Researcher: The starting design is a 94-residue minibinder against a cupin domain protein from Burkholderiaceae.

Target sequence: MPLHEQTERADTRVFRDANAPVDYCGKGQIQMNDEDIPLANQKVVYKILLTTDDYAVAQTTVAPGGETQWHHHTHVKDRFLVVKGVLTVETRIAGRTVSRQVRDHYTVEPGVVHHVKNETAGDVVYIMVQSGGASDIVLA

Starting binder sequence: NEKILEKIGEKYTIKELLDKVKEVIEKIKKNMVDGKPNEDDLIELINYGIVAFRKAETVQQKINIIKALILYGRGIKNVVDKVFDAVFEDVGKR

In silico complex, binder last:
């Protein structure tokens, strides 16, 4: 299946990115084995743009009605940078679900159970920047 | 330190800032001693990076700036957090 080049040919004149993993990205879908991507589904497609020992960067596209499973990370902080549309981020805090409409940026601290969803009619695109160590996913 | 960032933003367009980021990256490589970057070069990268990120017009520009900060700004602890706090401070805390 041909790779779409829409996401991994960044302008390298700003820096040389020798270590960035090349992620498969089809139109609205990850072109790798989707069954091995724990939060990806038909409406949530992400592409890993860079992984280091202390940072991970991915671009995520959420189609209308798409959502991730509820989860948390043991050690990493999630920074959501919304670059298209409005992302709904819901967290569980003290047994309550708190829902936020994020237009620019939101941070989820380690250990906070959360998921994201698109409650709008158009695609939502965000950049995820994870920091604080090796990333894990613990399904809530 | 916001006054410095405001002066940079008044002086340079986004295209000029991306060129400044490239120039600072080359300074970091040139001035590195025993794998340790020069701290003034790192501060310069952060300042231009923050302003470039604020003025970025495309998703790809934002991605490139984030990558540059992670790859070349790691000598500053929590470099991405510092950039995001400076860019989003009022939005993320309100």
């Amino acid at each position: 299946m041909p790779l779409h080049e829409q996401t991994e040919r960044a302008d390298t004149r700003v820096f040389r990115d020798a270590n960035a993993p090349v992620d498969y990205c089809g139109k609205g879908q990850i072109q790798m084995n989707d069954e091995d991507i724990p939060l990806a589904n038909q409406k949530v497609v992400y592409k890993i743009l860079l992984t280091t020992d202390d940072y991970a960067v991915a671009q995520t596209t959420v189609a209308p009605g798409g959502e991730t499973q509820w989860h948390h990370h043991t050690h990493v902080k999630d920074r959501f940078l919304v670059v298209k549309g409005v992302l709904t981020v819901e967290t569980r805090i003290a047994g309550r679900t708190v829902s936020r409409q994020v237009r620019d940026h939101y941070t989820v601290e380690p250990g906070v159970v959360h998921h994201v969803k698109n409650e709008t009619a158009g695609d939502v695109v965000y950049i995820m920047v994870q920091s604080g160590g090796a990333s894990d996913i613990v399904l809530a | 330190n916001e006054k410095i960032l405001e002066k940079i933003g008044e002086k340079y367009t986004i295209k000029e800032l991306l060129d400044k980021v490239k120039e600072v990256i080359e300074k970091i490589k040139k001035n590195m001693v025993d794998g340790k970057p020069n701290e003034d070069d790192l501060i310069e990268l952060i300042n231009y990076g923050i302003v470039a990120f604020r003025k970025a017009e495309t998703v790809q520009q934002k991605i490139n700036i984030i990558k540059a900060l992670i790859l070349y700004g790691r000598g500053i602890k929590n470099v991405v957090d510092k950039v995001f706090d400076a860019v989003f401070e009022d939005v993320g805390k309100r």

How does the binder sit?

Modeller: All structures and binding outcomes here are computed, not measured. The binder lays helices 4 and 5 across the target's strands. Its I63 rests against target L49 and I127, its I66 against V129, its F84 against R79 and V129, and its F88, in the following loop, against L81 and H105. Salt bridges accompany this largely hydrophobic patch, joining binder R74 to target D53 and D54, and binder D81 and D85 to target R79. Each round mutates the working design, meaning the best binder so far, and is compared with it.

Researcher: What do K22->E and I63->E do?

Modeller: The pair is computed to be unfavorable. In helix 2, binder E22 picks up target F15. Binder E63 stays against target L49 and I127 and adds Q59, while binder I66 loses target V129. A carboxylate among hydrophobic side chains is probably costly, though the two mutations are not separated.

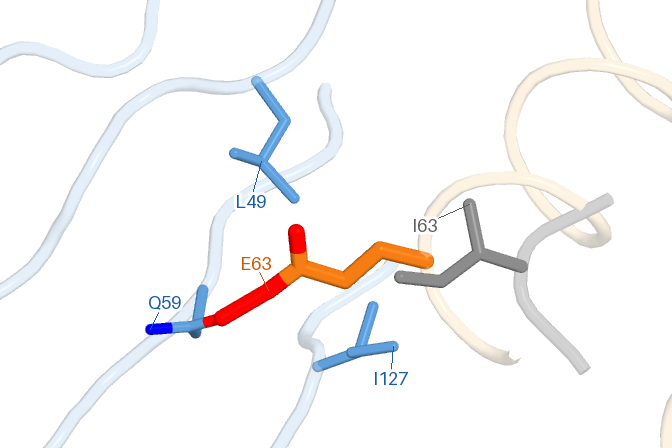
Binder I63->E beside target L49, Q59 and I127, with the old side chain gray, the new one orange and target residues blue. Dashes in these pictures mark polar contacts in a single prediction; only those that persist from model to model count as bonds in the text.

Researcher: And V79->L with D81->N, in helix 5?

Modeller: That binder is predicted to bind more weakly. Its position 79 only grazes target Y55 with either side chain. At binder position 81, the salt bridge to target R79 becomes a hydrogen bond, and helix 4 rearranges its contacts. Losing the charge pair is a plausible cause, but V79->L may contribute.

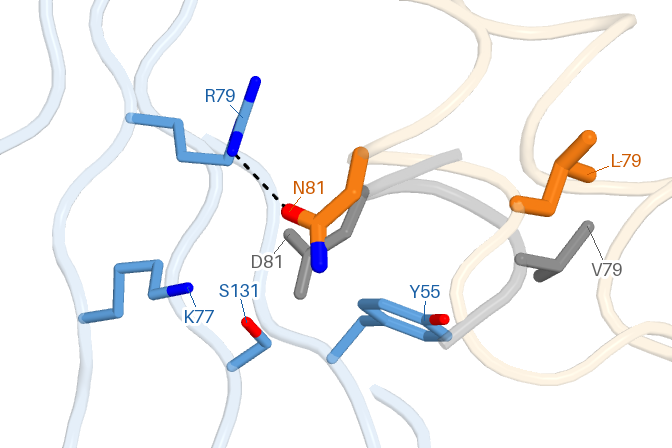
Binder D81->N and V79->L, with target Y55, K77, R79 and S131.

Researcher: What about Q60->K, in helix 4?

Modeller: Predicted binding is essentially unchanged, so the starting sequence remains the working design. Neither glutamine nor lysine holds a contact with the target here, which may explain why the added charge is tolerated.

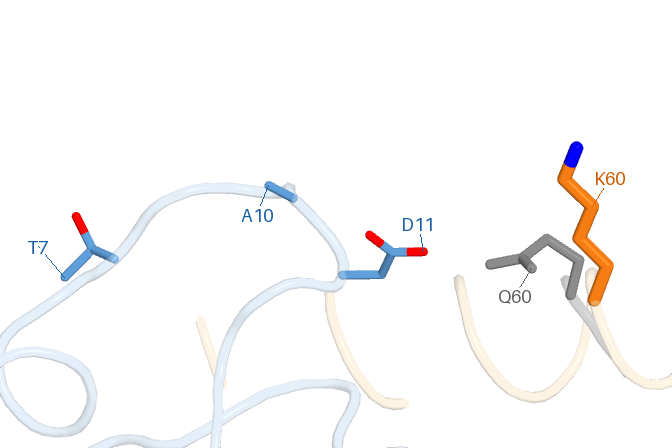
Binder Q60->K, with target T7, A10 and D11.

Researcher: How does V91->K fare?

Modeller: It is a predicted gain and joins the working design. In the loop after helix 5, valine has no lasting target contact, whereas lysine brushes target D104 as the binder adjusts its position. Attraction to that acid may help, as may replacing a hydrophobic loop residue, but so light a contact is an incomplete explanation.

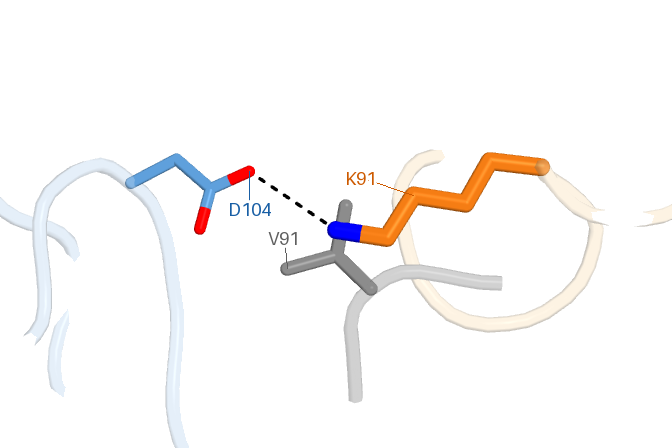
Binder V91->K and target D104, with the old binder superimposed on the new pose.

Researcher: What happens with Q60->E and F88->L?

Modeller: Together they give a large predicted loss. Binder position 60 still has no target partner. Binder L88 keeps target H105 but gives up L81, and helix 4 moves, its I63 leaving target L49 and its I66 leaving V57 and V129. Leucine may be unable to span the surface the ring covers, although this round does not isolate it.

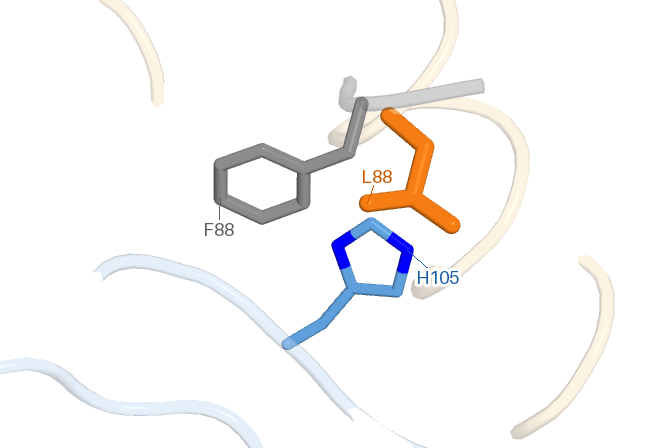
Binder F88->L and target H105, with the old binder overlaid on the new pose.

Researcher: And L18->I with K22->N, in helix 2?

Modeller: They are predicted to destabilize the complex. Neither position engages the target before or after. Elsewhere, binder D81 gains a salt bridge to target K77 but drops the working design's hydrogen bond to target S131, and binder I66 loses target V57. These indirect changes do not clearly explain the result.

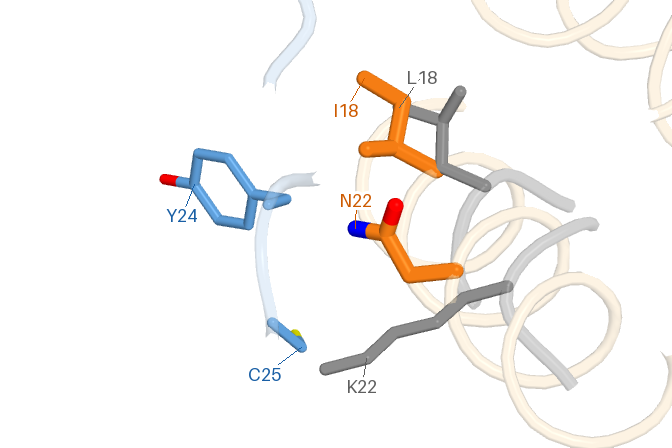
Binder K22->N and L18->I, with target Y24 and C25.

Researcher: What does V21->Y do in the same helix?

Modeller: It is computed to be unfavorable. Tyrosine, like valine, finds no regular partner on the target. Helix 4 gains some packing, while binder D81 loses its hydrogen bond to target S131. The bulky ring might disturb the binder's own fold, but the contacts leave the cause open.

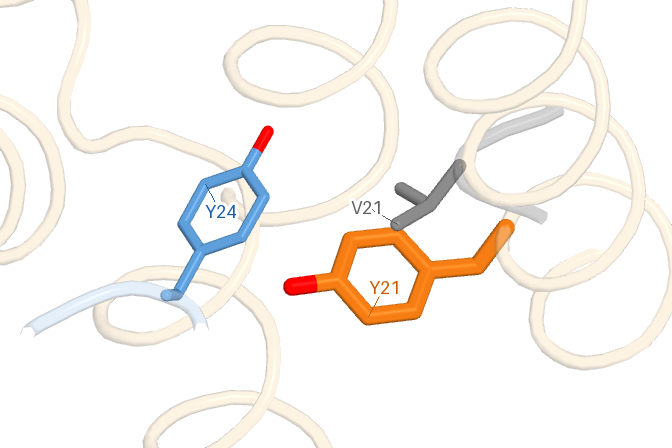
Binder V21->Y, with target Y24.

Researcher: What about I63->A, in helix 4?

Modeller: The mutant is predicted to bind more weakly. Isoleucine sits snugly against target L49 and I127, and alanine hardly reaches them. New contacts elsewhere, including binder V80 with target V129, apparently do not compensate. This single mutation suggests that the site needs hydrophobic bulk.

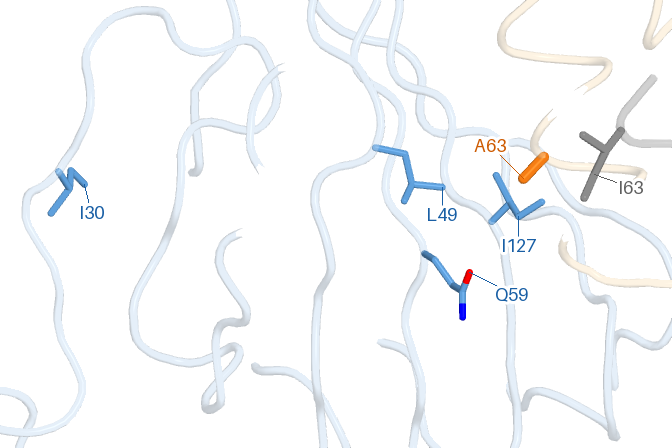
Binder I63->A, with target I30, L49, Q59 and I127.

Researcher: How do Q60->Y and F88->M fare?

Modeller: They are predicted to destabilize the complex substantially. Binder Y60 forms no persistent contact. Binder M88, like leucine earlier, retains target H105 without L81, and binder I66 again leaves target V57 and V129. Hydrophobicity alone seems insufficient at position 88, though a second mutation is present here too.

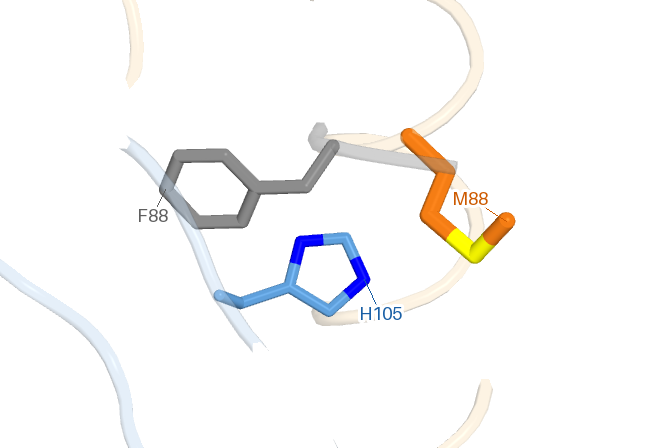
Binder F88->M and target H105, with the old binder aligned to the new pose.

Researcher: And K36->E with K91->V?

Modeller: That combination is a predicted loss. Binder loop position 36 has no steady partner either way, and restoring valine at 91 removes the light contact with target D104. This agrees with the earlier result for lysine, but both mutations make the binder's net charge more negative, and either could matter.

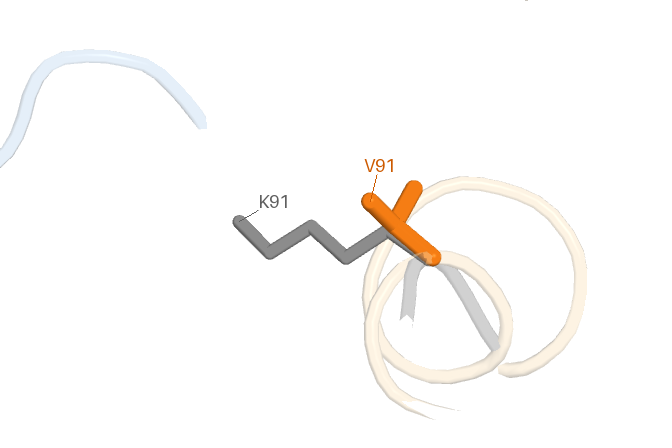
Binder K91->V, with the old binder overlaid on the new pose and no target residue near enough to draw.

Researcher: What comes of I63->V and E89->K?

Modeller: The pair is computed to be unfavorable. Binder V63 still meets target L49 and I127, with one carbon fewer. In the binder's loop, K89 loses the glancing contacts glutamate makes with target H105 and T107. Thinner packing, the charge reversal or both could be responsible.

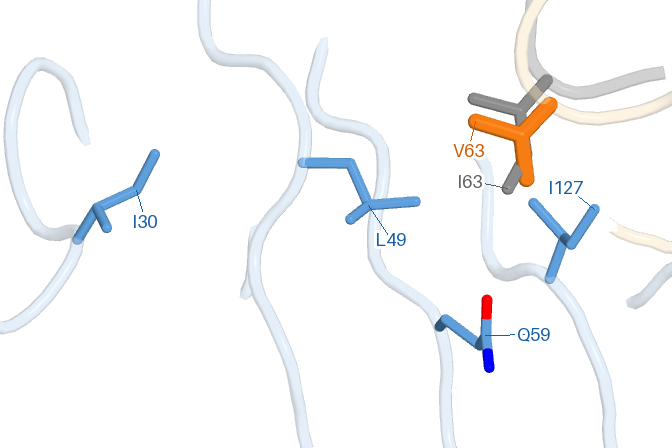
Binder I63->V, with target I30, L49, Q59 and I127.

Researcher: What about E89->L alone?

Modeller: It is predicted to weaken binding. Leucine also lacks the faint contacts with target H105 and T107. Helix 4 resettles as well, with binder I63 trading target L49 for Q59, and binder I66 trading target V57 and V129 for L81. The glutamate may help position the binder despite touching so lightly.

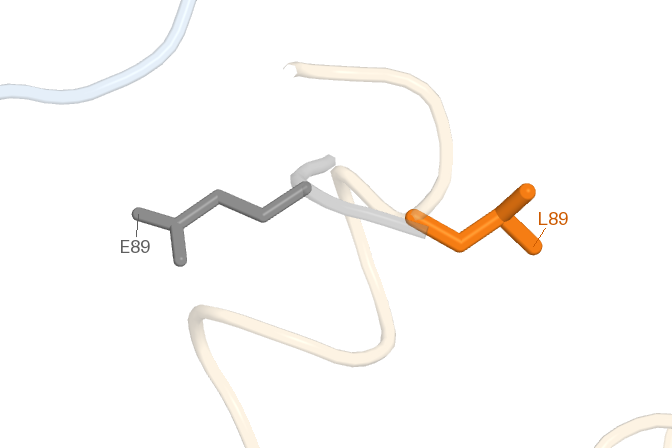
Binder E89->L, with the old binder superimposed on the new pose and no target residue within drawing range.

Researcher: And F84->Q, in helix 5?

Modeller: That mutation is predicted to destabilize the complex. Phenylalanine lies against target R79 and V129. With glutamine the binder adopts a different pose, and the side chain meets target L81 and hydrogen-bonds to H105. The new polar bond apparently cannot replace a broad nonpolar ring.

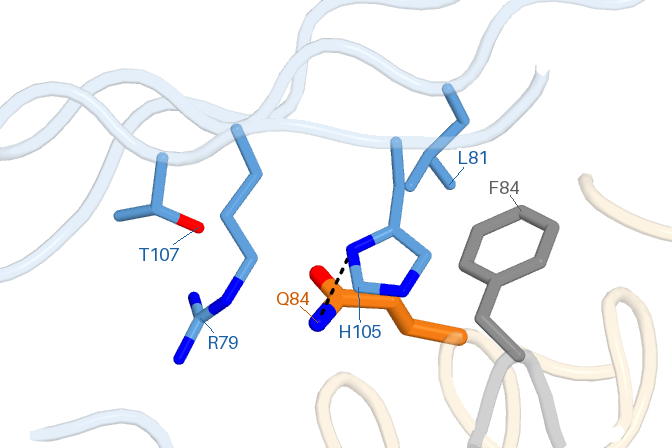
Binder F84->Q and target R79, L81, H105 and T107, with the old binder aligned to the new pose.

Researcher: What does E89->R do?

Modeller: It gives a predicted loss. Arginine does not keep the slight contacts with target H105 and T107. Since neutral leucine also fares worse, removal of the glutamate is a likelier common cause than positive charge as such.

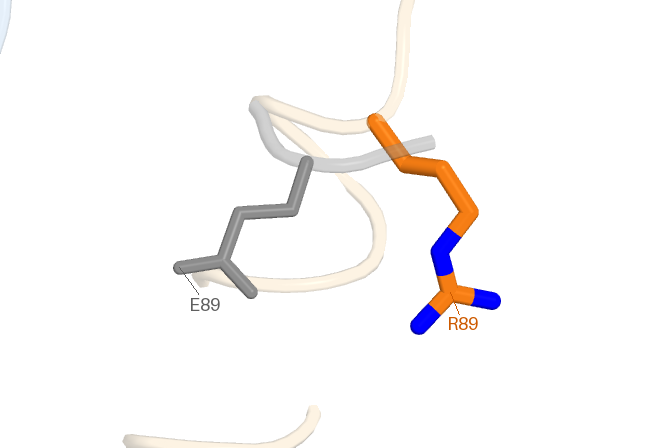
Binder E89->R, with the old binder overlaid on the new pose and no target residue close enough to show.

Researcher: How about V80->P with F88->R?

Modeller: This binder is predicted to bind much more weakly. Its P80 keeps target Y55 and adds V129, while its R88 holds target H105 but loses L81. Proline could strain helix 5, so the cause is uncertain. Still, every variant replacing binder F88 loses that position's contact with target L81, along with binder I66's contacts with target V57 and V129.

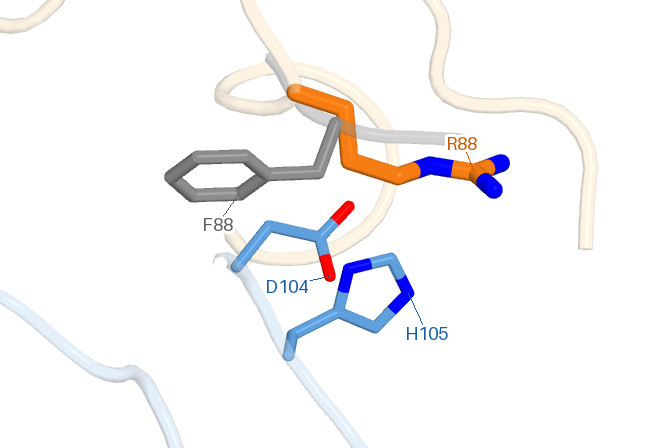
Binder F88->R and target D104 and H105, with the old binder superimposed on the new pose.

Researcher: What happens with Q60->E and D81->E?

Modeller: The pair is predicted to bind more tightly, and both mutations enter the working design. The binder takes a different pose, in which its E60 still has no steady partner. Its E81 gives up the hydrogen bond to target S131, but keeps the salt bridge to target R79 and now also lies against that residue. The longer acid plausibly suits the arginine better, though neither mutation can take the credit alone.

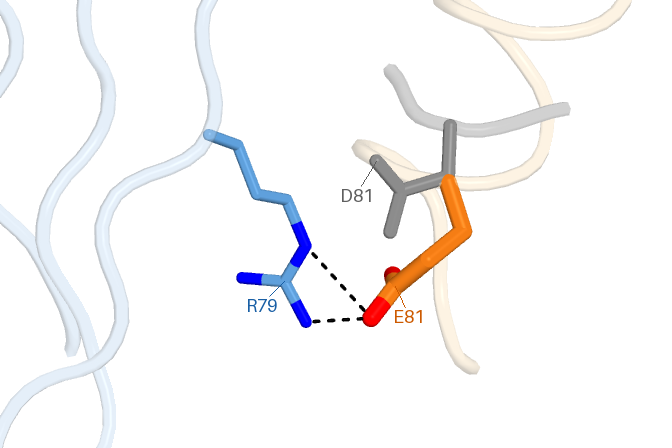
Binder D81->E and target R79, with the old binder aligned to the new pose.

Researcher: And K77->G, in the binder's loop between helices 4 and 5?

Modeller: It is computed to be strongly unfavorable. Neither residue holds on to the target directly. However, binder M32 and R74 lose target Y24, which binder L71 picks up, and binder I63 loses target V83. Glycine may loosen a loop that sets the placement of the helices, an inference the contacts cannot confirm.

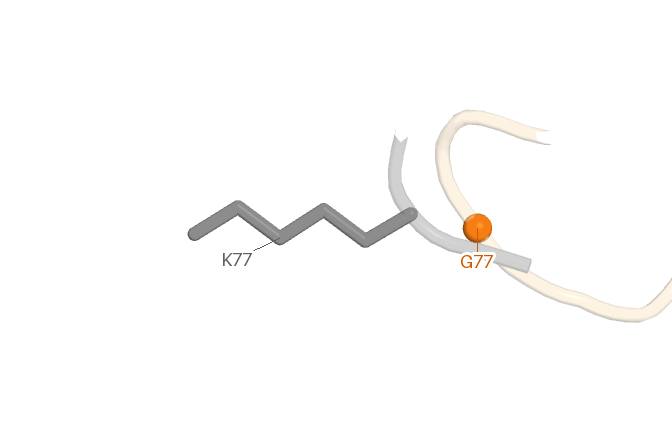
Binder K77->G, with no target residue near enough to draw.

Researcher: What about V59->E, in helix 4?

Modeller: That is a large predicted loss. Valine nestles against target K84 and V125, whereas glutamate meets V83 and K84, with no salt bridge to the lysine. Binder I70 also loses its backbone hydrogen bond to target Y55, and binder F53 loses target V83, although binder D85 gains a salt bridge to target R79. This partly hydrophobic spot probably accommodates a charge poorly.

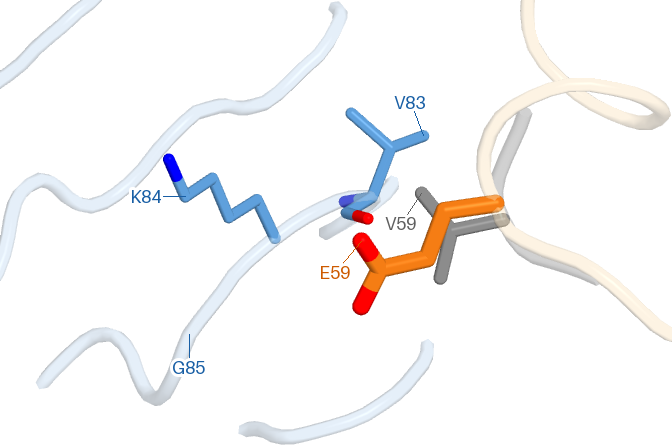
Binder V59->E and target V83, K84 and G85, with the old binder overlaid on the new pose.

Researcher: Which design is best overall?

Modeller: The one carrying Q60->E, D81->E and V91->K. It is predicted to bind much more tightly than the start, and its interface is modelled with confidence.

Final binder sequence: NEKILEKIGEKYTIKELLDKVKEVIEKIKKNMVDGKPNEDDLIELINYGIVAFRKAETVEQKINIIKALILYGRGIKNVVEKVFDAVFEDKGKR

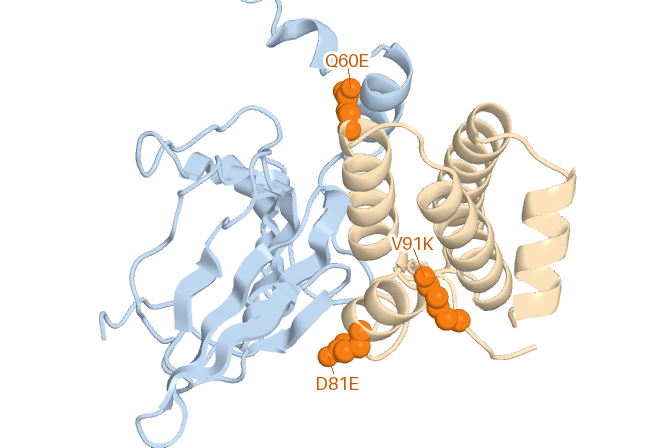
The whole final complex, with the target pale blue, the binder pale orange and side chains that differ from the start as orange spheres.

Researcher: So what does this target want from a binder?

Modeller: The predictions favor nonpolar cover for its strands. On helix 4, that means a compact V59 against target K84 and V125, a full-sized I63 against target Q59, V83 and I127, and I66 against target L81 and I127. They also favor aromatic rings: binder F84 spreads over target R79, F80, L81, H105 and V129, and binder F88 links target L81 to D104 and H105, though the evidence for F88 comes entirely from paired mutations.

Around that core, they favor complementary charges: an acid at binder position 81 for target R79, with glutamate in the best design, and lysine at binder position 91. Binder R74 pairs with target D54, but no round tests it. Binder position 60 appears more tolerant.

The predictions argue against acids at binder positions 59 and 63, shrinking I63, and replacing F84 or F88 with nonaromatic side chains. They also favor keeping binder E89 and avoiding glycine at binder position 77, even though those positions make little or no direct contact with the target.